# Reshaping a nanobody against a bacterial DUF2531 family protein

The target, a DUF2531 family protein or one domain of it: MTLLSSLLLTVALTGQASPPTPDPVVNDAVSVCQQFVHVRLGNAVKPDEIRVQPVPKRAGEWLVDGKIKGPEGPLLFACLLRQGERWELLNFSLWAPQPLNSA

The starting nanobody: QLQLVESGGGLVQAGGSLRLSCTASGFVYTMGWFRQGPGKEREFVASIYVKSGNTYYADSVKGRFTISRDNAKNTLYLQMNSLKSEDTAVYYCAALPEEIDGYVVFDILYDYWGKGTRVTVSS

Backbone model:
């Protein structure tokens, strides 16, 4: 069980029952990163398990990462982005995960 | 002040093996290896997230290199097998004392760096 996957959020909503509105910055970062994933791999791919987090001590920079389920196995991707009126891709990486117990 | 000290570099024939070590002087959440070959940009080699032990590898070293860590000694290792001439580089240990929950493959994210240890693979 994740820290607050279900238990805490049900208690915290005493007023408005509306679902939380996603942070616009988070939505923008995901959208920009997905565009670059699609440029690299084509529009048919469906990124999954997407995480977004600010980079500590680097104001305006965001790390977006996730997985793609491909026919030859999973791929991992990561975008390093700088927030702005035009978001910047600072770096992009795509790789296949190594099997557990690799040698 | 976090310090990183690499060792284990040297000259080795293609097909051979080397083991690099890096000792950190303080607590870190993520450690990794980067390398810079002659005339090339610095590139990601491998990283390990200290809490889970999860590891990540560049495609170019997958199946040949193994990153590991001895938590008691606060020491990072890179076992390099089946070495090729293109593995010739200065290898850098890098560390993140801040928790980032994700794939930390970009050198710009790492706050602390060792001075590097040279690996030369001869044919």
């Amino acid at each position: 069980m994740t820290l607050l996957s279900s238990l805490l959020l049900t208690v915290a909503l005493t007023g408005q029952a509306s679902p939380p509105t996603p942070d616009p910055v988070v939505n923008d970062a995901v959208s920009v990163c997905q565009q670059f994933v699609h440029v690299r791999l084509g529009n048919a791919v469906k990124p999954d398990e997407i995480r977004v987090q600010p980079v500590p001590k680097r104001a305006g920079e965001w790390l977006v990462d996730g997985k793609i389920k491909g026919p030859e196995g999973p791929l991992l991707f990561a975008c390093l982005l700088r927030q702005g009126e035009r978001w910047e891709l600072l770096n992009f990486s795509l790789w296949a995960p190594q099997p557990l117990n690799s040698a | 002040q976090l310090q990183l000290v690499e060792s284990g570099g040297g000259l080795v024939q293609a097909g051979g093996s080397l083991r690099l070590s890096c000792t950190a002087s303080g607590f870190v959440y993520t450690m990794g290896w980067f390398r810079q070959g002659p005339g090339k940009e610095r590139e990601f080699v491998a990283s390990i997230y200290v809490k889970s032990g999860n590891t990540y590898y560049a495609d170019s070293v997958k199946g040949r290199f193994t990153i590991s860590r001895d938590n008691a000694k606060n020491t990072l290792y890179l076992q390099m097998n089946s070495l090729k001439s293109e593995d010739t580089a200065v290898y850098y240990c890098a560390a993140l004392p801040e928790e980032i929950d994700g794939y930390v493959v970009f050198d710009i994210l790492y706050d602390y760096w060792g001075k590097g240890t040279r690996v030369t693979v001869s044919s």

The site spans target strands bearing hydrophobic L63, A78, L80, F92 and W95 and polar R51, Q53 and D65, plus loops V55–R58 and A96–P99. The nanobody meets it mainly through CDR3, its third binding loop. Numbering is sequential along each chain, not by an antibody scheme.

Every structure, and the effect of every change, is inferred from computer prediction rather than measured.

## Y103→I + F106→N

Q: What happens when two CDR3 aromatics become isoleucine and asparagine?

A: Predicted affinity falls sharply. Originally, binder Y103 rests against target D65, L76 and W95, while binder F106 nestles among target L63, A78, C79, L80, N91, F92 and S93. The mutant cannot be placed reliably. Polar asparagine probably suits that largely hydrophobic patch poorly, though either change could be responsible.

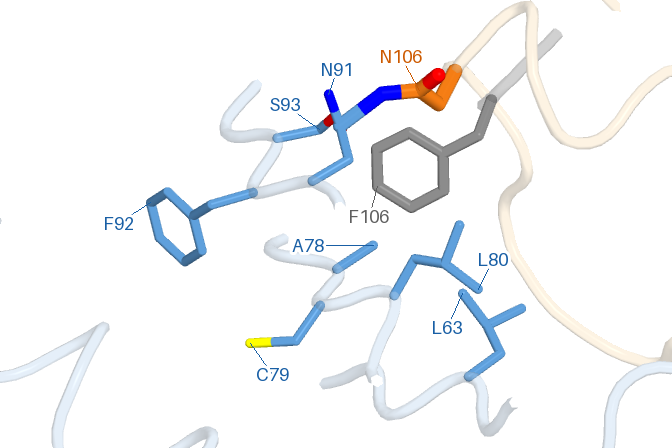
F106→N among target L63, A78, L80 and F92, with the old side chain gray, the new orange and target residues blue. The close-ups each come from a single predicted structure, whose polar contacts are dashed; the text follows the consensus of the predictions, so the two can differ.

## I100→V + F106→I

Q: Can smaller hydrophobic side chains serve?

A: This mutant ranks worse than the start, and its position is uncertain. Valine shortens a side chain that touched target Q53 and P56, and branched isoleucine may cover the strands less well than a flat ring.

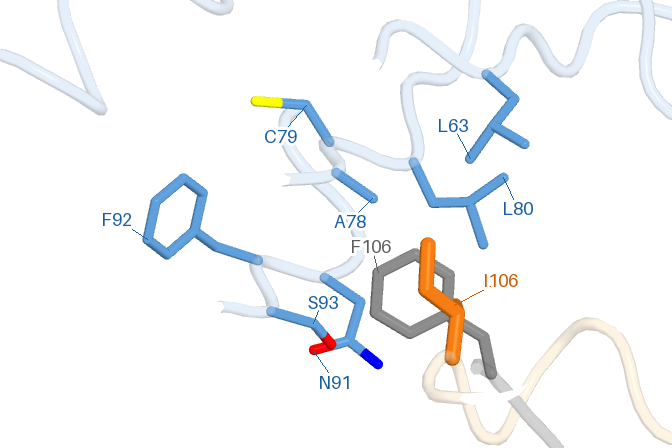
F106→I beside target L63, A78, L80 and F92.

## L96→G + D101→G

Q: What do two more glycines do in CDR3?

A: The modelled interaction gets weaker, with no dependable pose. Binder L96 had no lasting target contact, but D101 made backbone hydrogen bonds with target R51 and Q53 and a salt bridge with R51. Glycines remove that charge and may loosen the loop.

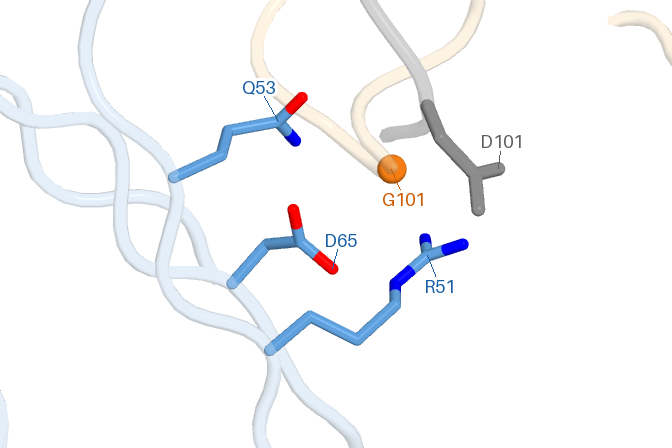
D101→G, overlaid on the earlier pose, near target R51, Q53 and D65.

## D101→Y + F106→T

Q: Suppose position 101 gains a ring while 106 gives one up?

A: The result is a predicted loss, without a trustworthy placement. Tyrosine cannot keep the salt bridge to target R51, and threonine is probably too small for the hydrophobic patch. This pair cannot separate those effects.

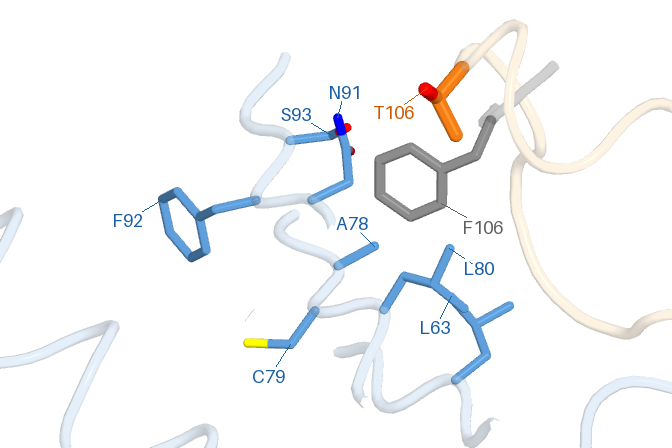
F106→T facing target L63, A78, L80 and F92.

## I100→H + G102→Q + F106→W

Q: How do three larger side chains fare?

A: They rank worse, so the start remains the running best. Binder G102 only grazed target R51, Q53 and D65, but may help the loop turn. Histidine makes position 100 more polar, and tryptophan may crowd the patch. With no reliable pose, these remain guesses.

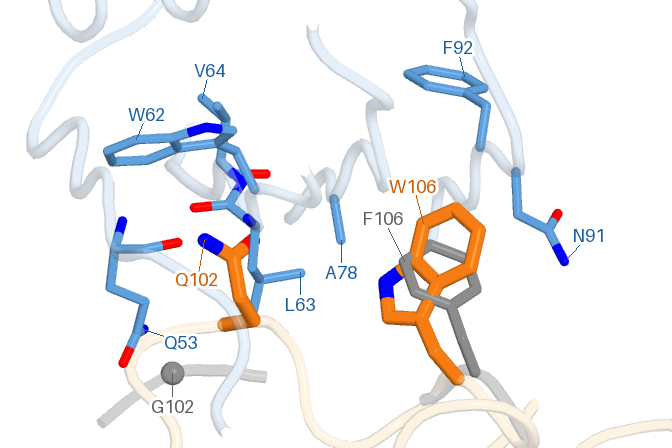
F106→W and G102→Q, overlaid on the earlier pose, with target Q53, L63, A78 and F92.

## T30→N + I108→S

Q: What about asparagine in CDR1 and serine late in CDR3?

A: Predicted affinity rises, and both changes enter the running best. Binder I108 leaned against target R58, whereas S108 makes a backbone hydrogen bond with it. Binder Y103 also gains contact with target G66. A small polar residue plausibly suits the charged loop. Position 30 has no steady contact before or after, though it could contribute indirectly.

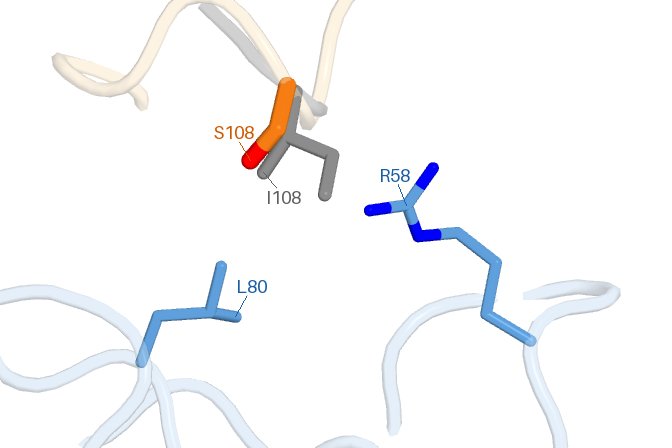
I108→S near target R58 and L80.

## Y103→L + F106→M

Q: Can leucine and methionine stand in for the two rings?

A: The mutant ranks far worse than the running best and finds no convincing pose. Binder Y103 spanned target D65, G66, L76 and W95, while F106 covered the hydrophobic patch. Both replacements are greasy, which suggests that hydrophobicity alone is insufficient at one position or both.

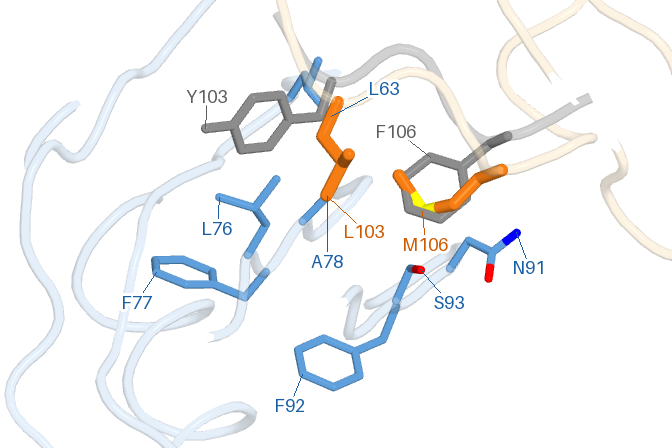
Y103→L and F106→M with target L63, L76, A78 and F92.

## E98→T + F106→W + L109→V

Q: What if a bigger ring comes with two shorter side chains?

A: A large predicted loss follows, and the placement is unresolved. Threonine cannot reproduce binder E98's salt bridge to target K57, and valine may fall short of target V55 and L80, which binder L109 touched. Tryptophan may again fit badly.

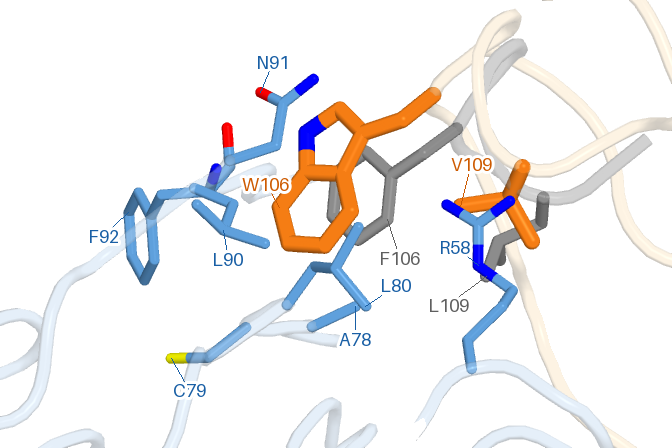
F106→W and L109→V, overlaid on the earlier pose, near target R58, A78, L80 and F92.

## N54→S + D101→Y + Y103→P

Q: How does serine in CDR2 fare alongside tyrosine and proline in CDR3?

A: The modelled interaction gets stronger, and all three are carried forward. Binder position 54 still makes no steady contact. Y101 gives up the salt bridge to target R51, but keeps the backbone hydrogen bond to target Q53 and now lies against that residue. P103 touches target D65 and W95, losing tyrosine's backbone bond to D65 and its reach to G66 and L76.

The contacts alone do not explain the gain; proline may stiffen a favorable turn. Since D101→Y is tolerated here, F106→T looks the likelier cause of their earlier joint loss.

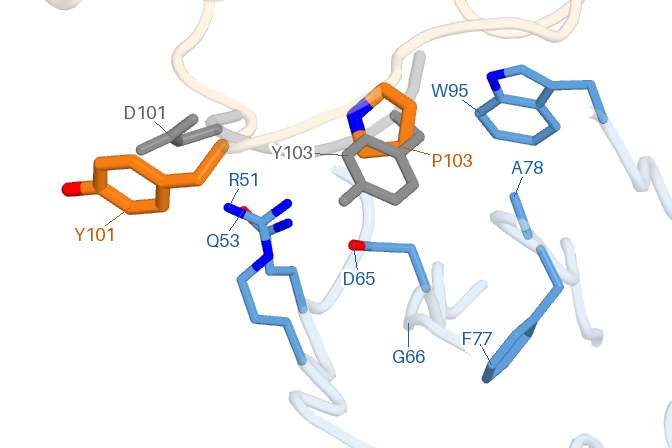
Y103→P and D101→Y with target R51, Q53, D65 and W95.

## V105→Y + F106→S

Q: Can the aromatic ring move one position earlier?

A: Predicted affinity falls steeply. Binder V105 touched target W95, and F106 occupied the patch around target L80. The mutant has no credible pose, suggesting that a neighboring tyrosine cannot cover what serine leaves bare.

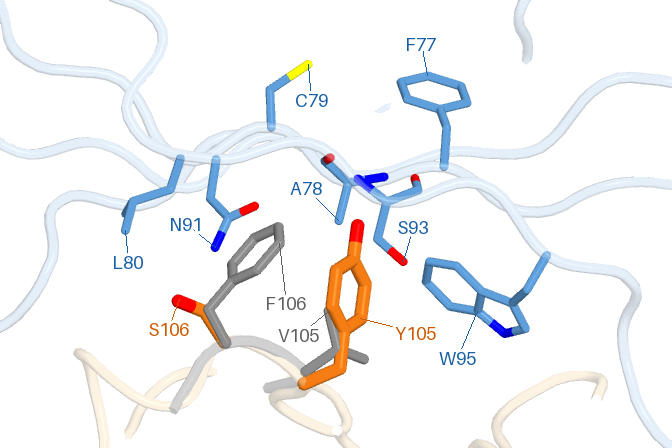
F106→S and V105→Y, overlaid on the earlier pose, near target A78, L80 and W95.

## F106→H + Y110→K

Q: What comes of a polar ring and an added positive charge?

A: The modelled interaction becomes much weaker, its geometry uncertain. Histidine is smaller and less hydrophobic than phenylalanine, probably a poor match for the patch. Binder Y110 only brushed target R58, which lysine might repel.

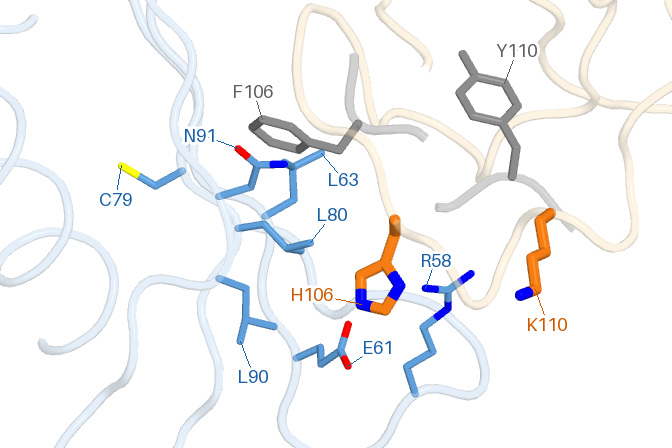
F106→H and Y110→K, overlaid on the earlier pose, with target R58, L63 and L80.

## E98→Q + I100→L + V105→Y

Q: How about two conservative changes and a new tyrosine?

A: Together they rank far worse. Binder Q98 still touches target P56 and K57 but loses the salt bridge. L100 shifts from target P56 to Q53 and L63, while Y105 keeps contact with target W95 and adds a hydrogen bond to it. The new contacts apparently fail to offset the lost charge pair or altered fit.

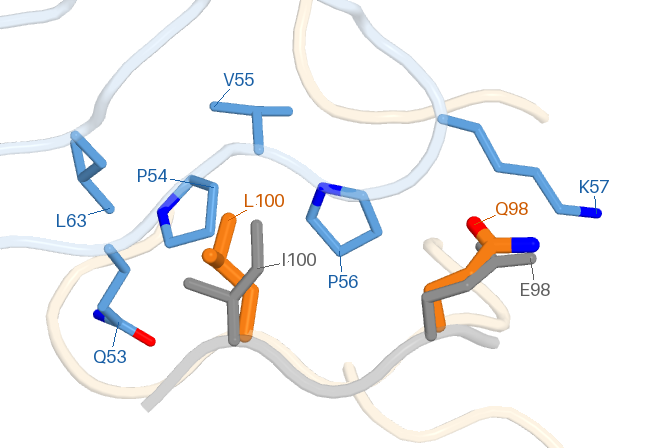
I100→L and E98→Q beside target Q53, P56, K57 and L63.

## Y49→N + L96→T

Q: What do smaller, polar residues do in CDR2 and at the base of CDR3?

A: They bring a predicted gain and join the running best. Neither position holds a steady target contact, before or after. Elsewhere, binder Y101 gains a backbone hydrogen bond to target R51, and binder L109 loses contact with target L80. The effect seems indirect, perhaps through loop positioning, and neither change can be credited alone.

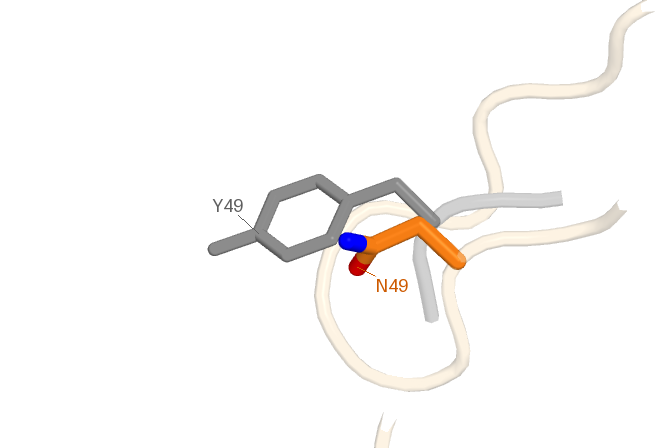
Y49→N, with no target residue close enough to draw.

## F106→Y + D111→E

Q: Do an extra hydroxyl and an extra methylene matter?

A: Yes, predicted affinity drops a long way, and no reliable pose remains. Tyrosine may force a polar group into the hydrophobic patch. Binder D111 formed a salt bridge with target R58, and glutamate, though equally charged, may misalign it.

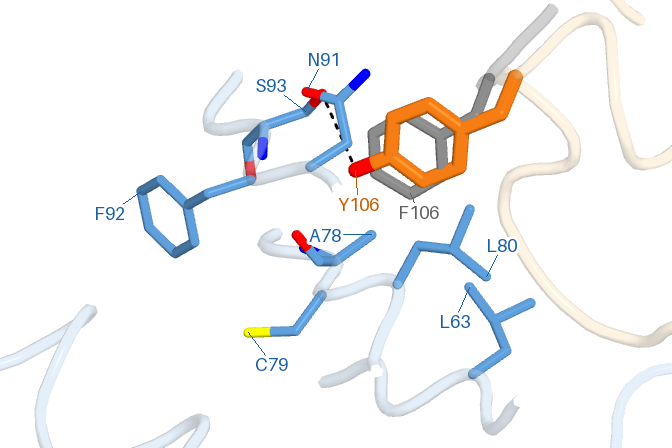
F106→Y among target L63, A78, L80 and F92.

## E99→S + Y101→G + P103→F

Q: What if position 103 is aromatic again while 99 and 101 shrink?

A: The predicted loss is large. Binder position 99 skims target Q53 and P56 either way. G101 keeps only the backbone bond to target Q53, losing the bond to R51 and the packing against both. F103 gains a backbone bond to target D65 and reaches G66 and L76, but leaves W95. Adding glycine while removing proline may also make the loop too flexible.

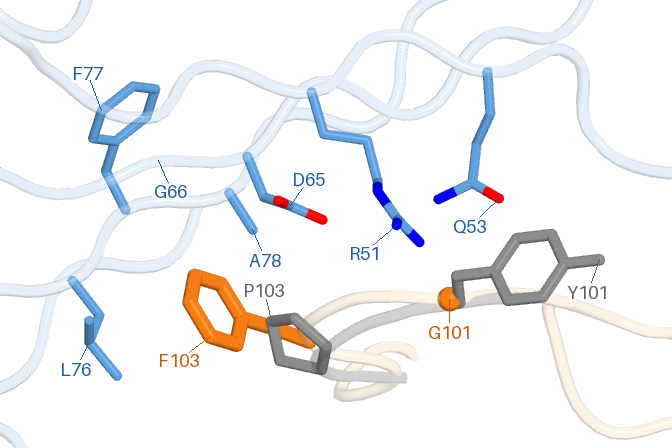
P103→F and Y101→G with target R51, Q53, D65 and L76.

## E98→Q + I100→F

Q: How does glutamine at 98 fare with phenylalanine at 100?

A: This pair ranks worse. Binder F100 keeps target P56 and adds V55, but Q98 loses target K57 entirely, touching only P56. The salt bridge from binder D111 to target R58 also disappears. The added packing probably cannot repay the lost charge pairs.

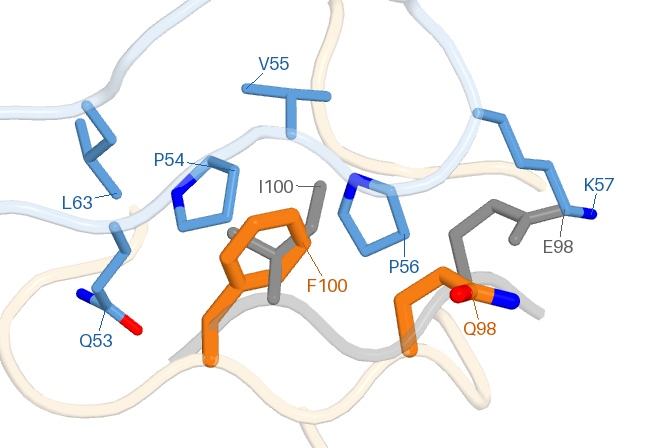
I100→F and E98→Q beside target V55, P56 and K57.

## What this target wants from a binder

The best design overall carries T30→N + Y49→N + N54→S + L96→T + D101→Y + Y103→P + I108→S. It ranks far better than the start, and its interface is predicted with confidence.

Its sequence: QLQLVESGGGLVQAGGSLRLSCTASGFVYNMGWFRQGPGKEREFVASINVKSGSTYYADSVKGRFTISRDNAKNTLYLQMNSLKSEDTAVYYCAATPEEIYGPVVFDSLYDYWGKGTRVTVSS

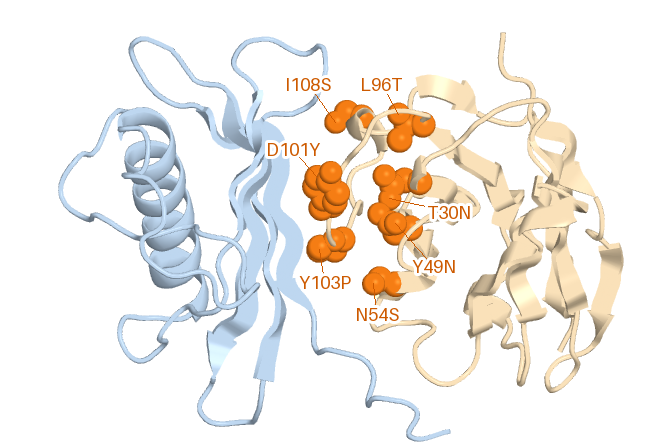
The whole final complex, target pale blue and binder pale orange, with side chains that differ from the start as orange spheres.

The predictions favor phenylalanine at binder position 106, seated among target L63, A78, L80 and F92. Every mutant replacing it ranks worse, although none changes it alone. Hydrophobic binder residues extend the interface: I100 on target P56, V105 on target W95, and L109 on target V55 and L63.

Facing the target's basic loop, they favor acidic binder E98 and D111, paired with target K57 and R58, and a small polar S108. Within CDR3 they favor Y101 against target R51 and Q53, together with P103 against target D65 and W95.

On this computed evidence, avoid replacing F106 even with another aromatic, neutralizing E98, or putting glycine at 101. New contacts do not ensure a predicted gain, while changes outside the interface can bring one.